# Reading a nanobody interface: side chains against a Fibrobacter GIY-YIG domain-containing protein

Target sequence: MNNNYYVYILTNKYKTVFYTGVTNDLYRRTLEHKMKVNDGFSEKYNADCLVYYELFFNITDAIKREERLKRWKRKWKMELIEKFNPQWKDLFEEIGDACSVAGMTV

Starting nanobody (VHH): QVQLQESGGGLVQPGGSLRLSCAASGDLSDVVFMGWYRQSPGKQRELVATIGRYGFTRHVYSVKGRFTISRENAKNAWYLQMNSLKPEDTGVYYCHAVLDGPRDSWGQGTQVTVSS

The two are predicted to dock like this:
């Protein structure tokens, strides 16, 4: 059975908060974060916009990458995101439309 | 360190096709993703497509269905197949490697000109 793991970065509307995580279900995990924001937390401080993700087939490698990214400076995370997602789009819709290795639109 | 060299650019008529190649050398083990970017005259460099470590790809909306990024591991090479070319695709195309440990490398660029 093929297991997919994702290392991902969420940010808030103002790009002032960054959350890094790892999951085996990127769509569901992102939706959970969005539902948490809707429970009355301030939009300014809650990270619910998916701005970056990386696919892994090995959980140990994903965890190591997540740990490195968590230690990165905010500036370094922003530079990485800008290379991957220069328009800072919320990628949530694209992962819902095309849950495959190829064919995703930015 | 990673070194990148693009090739395959040229002059082509609207509706035509080109295949760009990016040859990579050096230690590729830390590459997180590769990308193709382009710079049109008078504009900023913009993303065209990315391909990740395990082969997932992302293309910008303006090229979706016309361009395809791919890789050939045996040759340490990445490609951009460009079909149904339009004059607005004219520009210098750059191969880009993003590495773990906030490092990146850019190629020198290859010119693509689409005109009748």
């Amino acid at each position: 059975m093929n297991n997919n793991y994702y290392v991902y970065i969420l940010t808030n509307k103002y790009k002032t908060v960054f959350y890094t995580g790892v999951t085996n279900d990127l769509y569901r995990r992102t939706l959970e974060h969005k539902m948490k924001v809707n429970d009355g937390f301030s939009e300014k401080y809650n990270a619910d916009c998916l701005v970056y993700y990386e696919l892994f087939f090995n959980i140990t490698d994903a965890i190591k990458r997540e740990e490195r990214l968590k230690r990165w400076k905010r500036k370094w995370k922003m530079e990485l995101i800008e290379k991957f997602n220069p328009q800072w789009k919320d990628l949530f819709e694209e992962i819902g439309d095309a849950c495959s290795v190829a064919g995703m639109t930015v | 360190q990673v070194q990148l060299q693009e090739s395959g650019g040229g002059l082509v008529q609207p509706g035509g096709s080109l295949r760009l190649s990016c040859a990579a050398s050096g230690d590729l083990s830390d590459v997180v993703f590769m990308g193709w970017y382009r710079q049109s005259p008078g504009k900023q460099r913009e993303l065209v497509a990315t391909i990740g470590r395990y082969g997932f790809t992302r293309h910008v909306y303006s090229v979706k269905g016309r361009f395809t990024i791919s890789r050939e591991n045996a040759k340490n090479a990445w490609y951009l197949q460009m079909n149904s070319l339009k004059p607005e695709d004219t520009g210098v195309y750059y191969c880009h490697a993003v590495l773990d440990g906030p490092r990146d490398s850019w190629g020198q660029g290859t010119q693509v000109t689409v005109s009748s």

The target is a GIY-YIG domain-containing protein from Fibrobacter, possibly a single domain of it. Its site includes a largely aromatic and hydrophobic stretch from Y52 to F57, two helical arginines (R65 and R68), and two tryptophans (W72 and W76). The target also presents K83 and F84 at the end of a helix, with an acidic E94 further along the chain.

All structures and effects here are predicted, and none comes from a measurement. Numbering is sequential along each chain and follows no antibody scheme. Each mutant is a version of the nanobody, built on and compared with the best one so far, which I call the working design.

## 1. Y54W/P102E

In terms of predicted binding, Y54W/P102E is a large step backward from the starting design. Binder Y54 in CDR2 normally lies against target L55, F56 and F57, while binder P102 in CDR3 rests on target W72 and W76. The mutant has no reliable placement on the target. A bulkier ring could fit poorly, and a charge could be unwelcome beside the tryptophans, but this pair cannot separate the two effects.

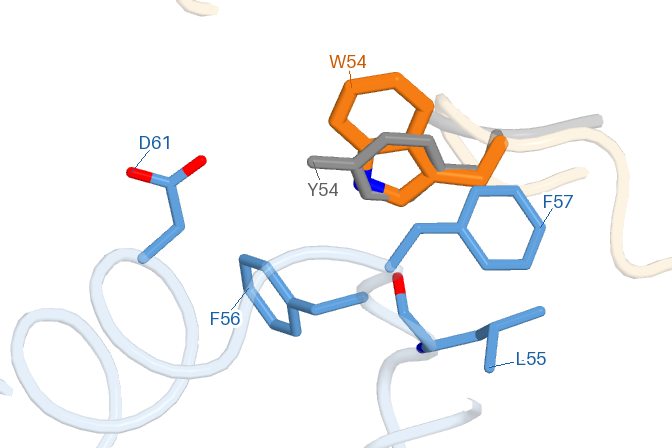
Y54W beside target L55, F56, F57 and D61, with the old side chain in gray, the new one in orange and target residues in blue. Here and below, any dashes link polar atoms that lie close in one sampled model; the description keeps to bonds found in a majority of the models.

## 2. Y54I

For the Y54I mutant, the predicted strength of binding shrinks. Isoleucine still reaches target L55, F56 and F57, so the contact partners alone do not explain the loss. A flat ring plausibly covers this aromatic surface better than a branched aliphatic side chain does.

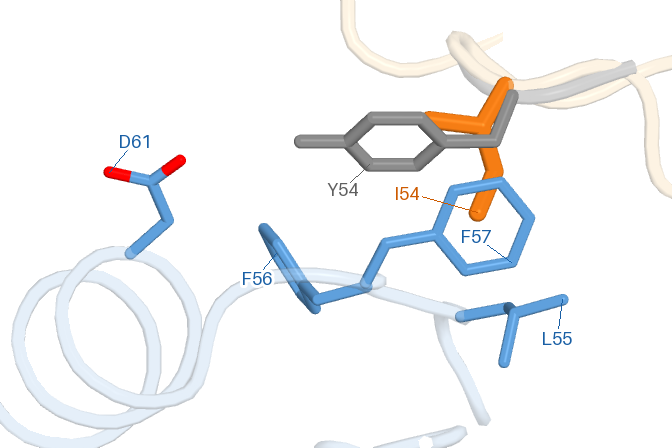
Y54I with target L55, F56, F57 and D61.

## 3. R58N

The R58N mutant is expected to lose a great deal of affinity. Binder R58 in CDR2 lies against target F84, hydrogen-bonds to its backbone and forms a salt bridge with target E94. With asparagine there, no convincing complex emerges. Asparagine can donate hydrogen bonds too, but it probably lacks the reach and charge to serve both partners.

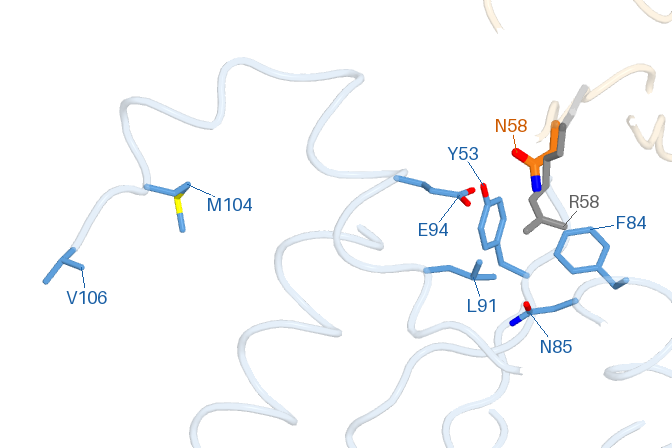
R58N among target Y53, F84, N85, L91 and E94.

## 4. Y54W/R58Y

The predicted call on Y54W/R58Y is that it sharply reduces binding. The replacements alter both the ring on target L55, F56 and F57 and the arginine linking target F84 and E94, and the mutant's position becomes uncertain. Tyrosine cannot form that salt bridge, which may be explanation enough given R58N. The tryptophan's share is unresolved.

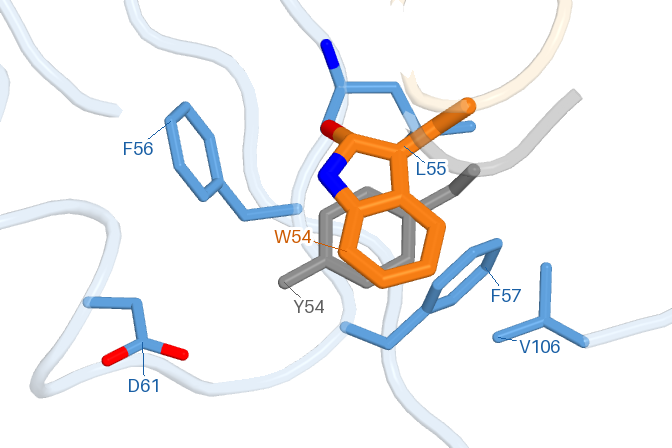
The Y54W replacement of this pair, near target L55, F56, F57 and D61.

## 5. F33E

In modelled binding, F33E falls far behind the working design. Binder F33 in CDR1 nestles against target Y52, K83 and F84, whereas the glutamate mutant cannot be placed with confidence. A nearby lysine can make an acid look attractive, but much of a lysine side chain is hydrocarbon. The likely problem is trading nonpolar packing for a charge that is costly to take out of water.

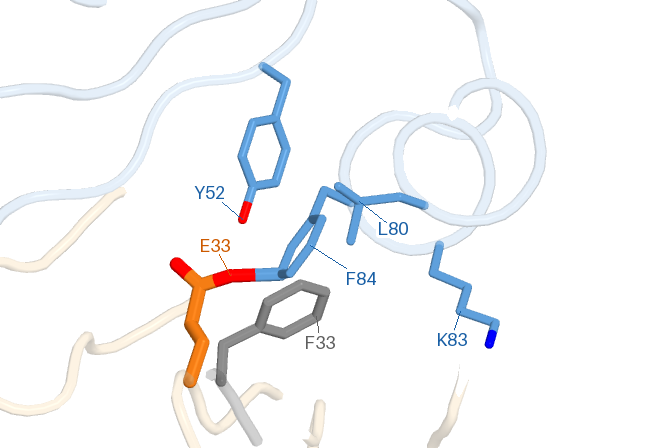
F33E with target Y52, L80, K83 and F84.

## 6. V32W/Y54F

For V32W/Y54F, computed binding weakens. Binder V32 in CDR1 touches target E54 and R65, and the tryptophan keeps R65 while exchanging E54 for target F56. At binder position 54, phenylalanine stays on target F56 and F57 but loses L55. The added bulk, the missing hydroxyl or both could be responsible.

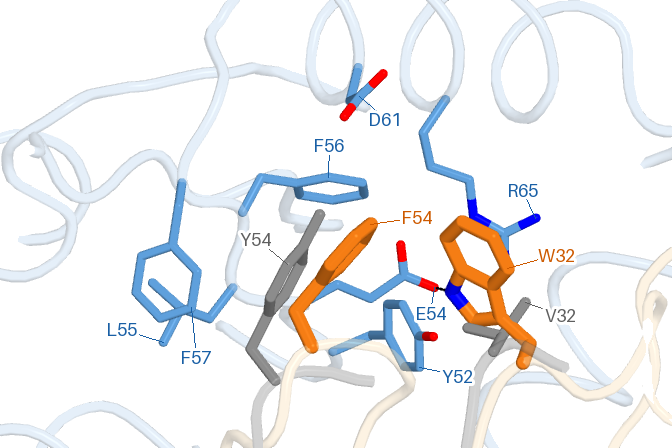
V32W/Y54F with target E54, L55, F56, F57 and R65.

## 7. P102D

The P102D mutant is predicted to give up much of its affinity. Proline's contact with target W72 and W76 gives way to a complex with no dependable arrangement. A small carboxylate is probably a poor partner for those rings, and removing proline may also loosen CDR3. This makes P102E a plausible contributor to the loss in mutant 1.

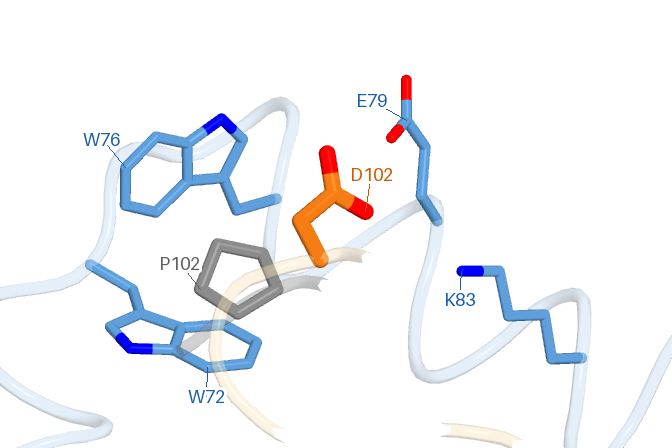
P102D near target W72, W76, E79 and K83.

## 8. V98I/D100E

The prediction for V98I/D100E is reduced binding. In CDR3, binder I98 rests on target K83 just as valine does. Binder D100 packs and forms salt bridges with both target R65 and R68, but glutamate keeps only R68, and the nanobody shifts on the site. The shorter acid may fit the arginine pair better, although the isoleucine could also contribute to the loss.

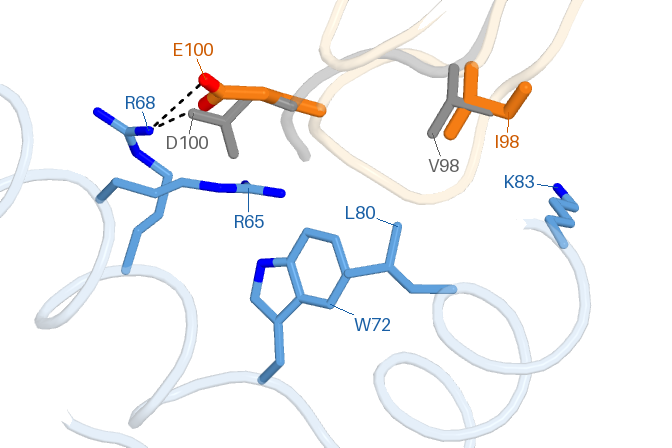
V98I/D100E with target R65, R68, W72, L80 and K83.

## 9. Y54G/D104Q

In terms of predicted binding, Y54G/D104Q is a major setback. Glycine removes the ring that covers target L55, F56 and F57, and glutamine removes the charge that pairs binder D104 in CDR3 with target K83. No trustworthy bound structure remains. With both interactions disturbed at once, neither can take the blame alone.

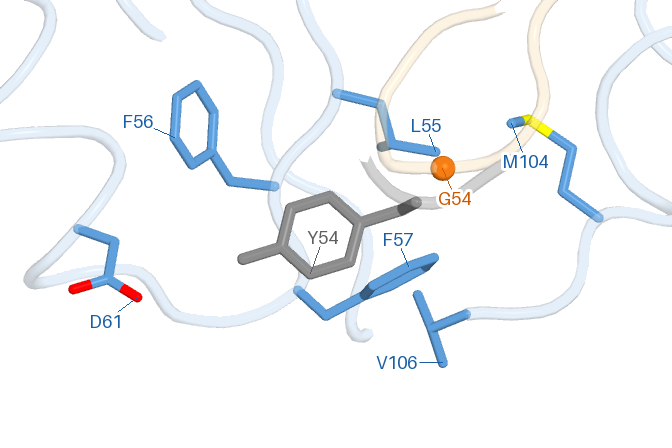
The Y54G replacement of this pair, beside target L55, F56, F57 and D61.

## 10. Y54R/R58S

For Y54R/R58S, the expected strength of binding drops steeply. Binder position 54 now brings a charge to the hydrophobic patch at target L55, F56 and F57, while serine at 58 is probably too short to span target F84 and E94. The mutant has no well-defined placement. CDR2 still contains an arginine, but that apparently does not make up for the original arrangement.

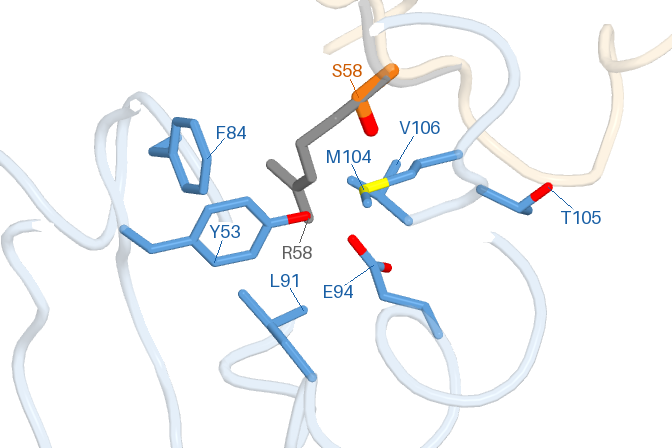
R58S, with the mutant laid onto the working design's pose, near target Y53, F84, L91 and E94.

## 11. F56N/R58N

The F56N/R58N mutant is predicted to lose affinity heavily. Binder F56 in CDR2 lies on target Y53 and L55, and asparagine retains only L55. Binder N58 finds a hydrogen bond to target Y53 in place of arginine's links to target F84 and E94. Since R58N is very costly alone, this result says little about binder position 56.

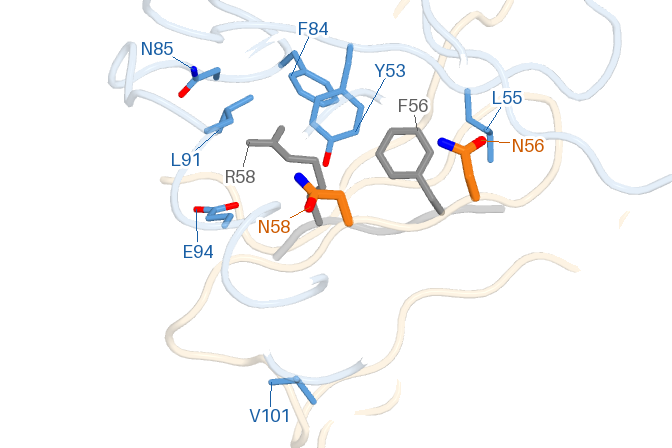
F56N/R58N among target Y53, L55, F84 and E94.

## 12. F56G

The predicted call on F56G is that it enhances binding. The binder gives up its ring on target Y53 and L55, leaving a glycine that only grazes L55. The nanobody shifts, however, bringing binder T50 onto target F84 and binder P102 onto target E79 and L80.

My inference is that removing the ring, or freeing the backbone, lets the rest of the interface settle more closely. A side chain can make reasonable contacts and still hinder the overall fit. F56G carries forward into the working design.

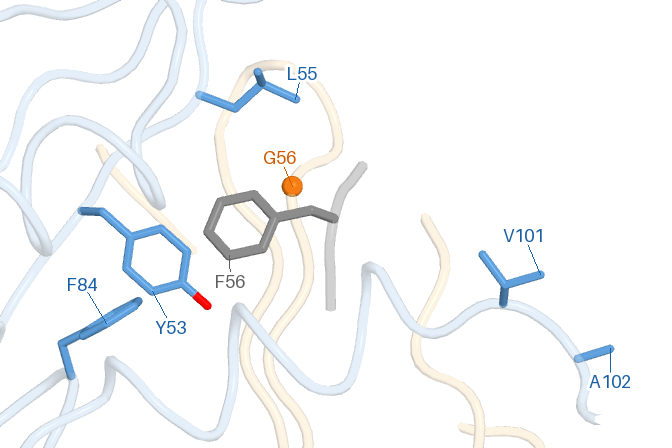
F56G with target Y53, L55 and F84.

## 13. D100P

In computed binding, D100P is a long step back from the new working design. Aspartate's salt bridges to target R65 and R68 disappear, and proline touches target W72 instead. Binder P102 also loses its contact with target E79. The missing charge is the likeliest cause, perhaps compounded by a change in loop shape.

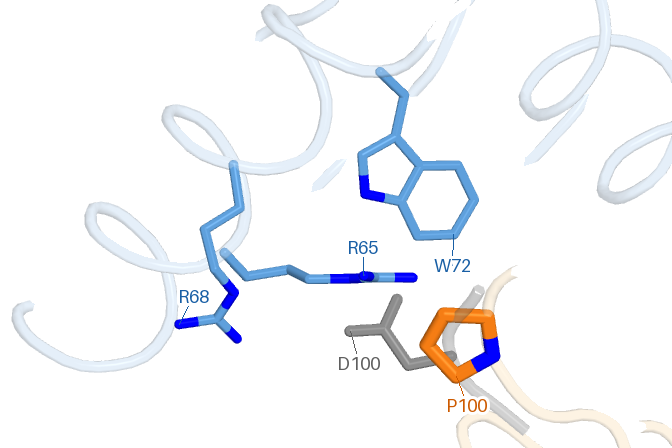
D100P beside target R65, R68 and W72.

## 14. V31F

For the V31F mutant, the predicted strength of binding stays about the same. Neither valine nor phenylalanine at this CDR1 position makes a lasting contact with the target, which fits the lack of effect. The working design keeps valine at this step.

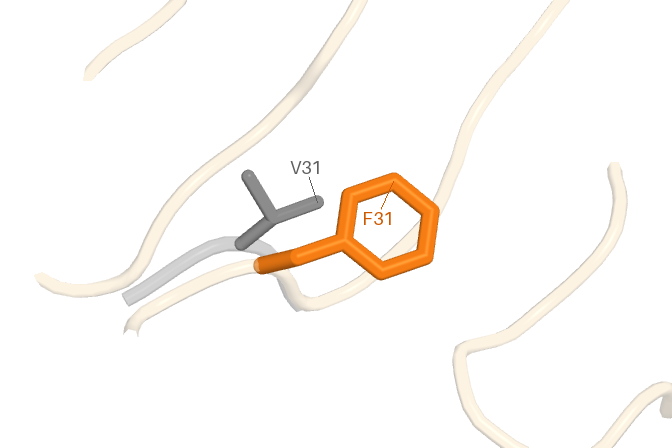
V31F, with no target residue close enough to be drawn.

## 15. V31F/M34A

The V31F/M34A mutant is expected to gain affinity. Neither CDR1 position engages the target consistently before or after, so direct contacts do not explain the gain. Because V31F alone changes little, the comparison points to M34A, at least when F31 is present. Position 34 usually faces into a nanobody's core, so a smaller residue might adjust how the loop presents binder F33, though that is conjecture. Both replacements carry forward.

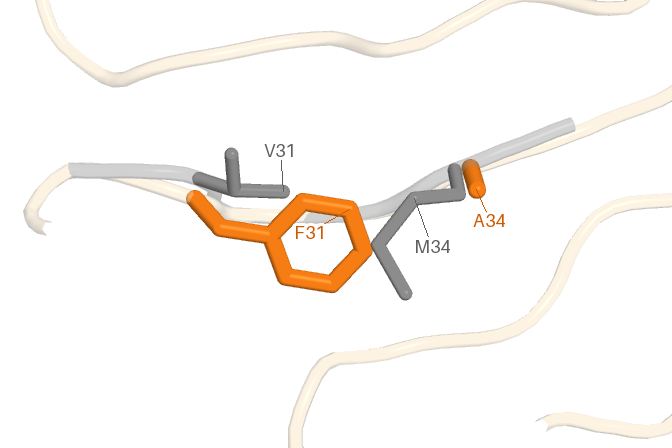
V31F/M34A, with no target residue near enough to appear.

## 16. P102F

The prediction for P102F is greatly reduced binding. In the working design, binder P102 fits among target W72, W76, E79, L80 and K83. Phenylalanine keeps W76 and E79 and makes a backbone hydrogen bond with K83, but loses W72 and L80. Binder D100 also stops packing against target R68. Hydrophobicity alone seems insufficient here, and proline's compact shape or backbone constraint probably matters.

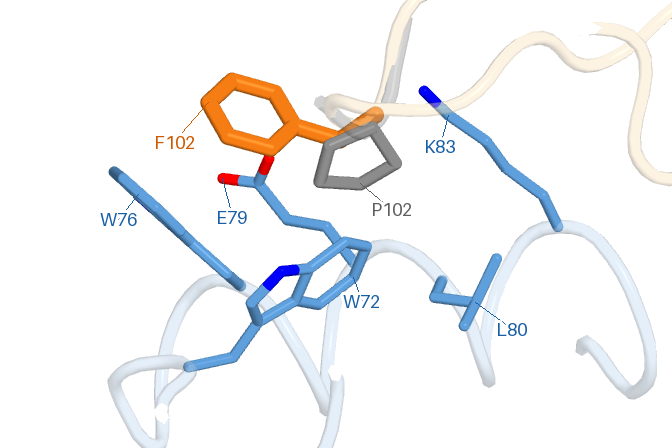
P102F among target W72, W76, E79, L80 and K83.

## The best design and what this target wants

The best design carries V31F/M34A/F56G. It is predicted to bind far better than the starting nanobody, and its interface is modelled with confidence.

Final sequence: QVQLQESGGGLVQPGGSLRLSCAASGDLSDFVFAGWYRQSPGKQRELVATIGRYGGTRHVYSVKGRFTISRENAKNAWYLQMNSLKPEDTGVYYCHAVLDGPRDSWGQGTQVTVSS

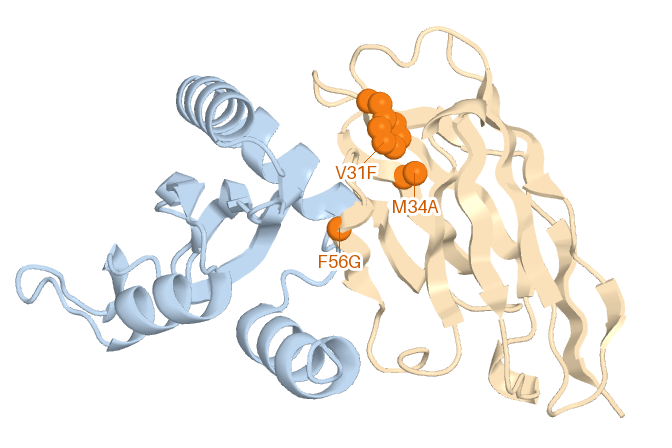
The whole final complex, with the target in pale blue, the binder in pale orange and the side chains that differ from the start as orange spheres.

The predictions favor a binder that surrounds target K83 and F84. Binder F33 supplies an aromatic face to both and to target Y52. Binder H96 and V98 lie against the lysine, D104 pairs with its charge, and framework Y37 hydrogen-bonds to its backbone. Binder T50 adds packing on target F84, and binder Y37 and L47 cover target P86. Of these binder positions, only 33 is tested alone, so the case for the others rests mainly on their modelled contacts.

Around that center, the favored binder side chains are a tyrosine at 54 for the target's L55 to F57 patch and a long, positive arginine at 58 for target F84 and E94. CDR3 does best with a short acid at 100 facing target R65 and R68, and a compact proline at 102 against the tryptophans. Less bulk is favored at binder 56, where glycine outperforms phenylalanine, and at 34, where alanine helps in the company of F31.

The predictions argue against acids at binder 33 or 102, a large ring at 102, isoleucine in place of the ring at 54, and giving up the charged side chains at 58 or 100. In this series, the predicted gains come from leaving those anchors in place and trimming side chains beside them.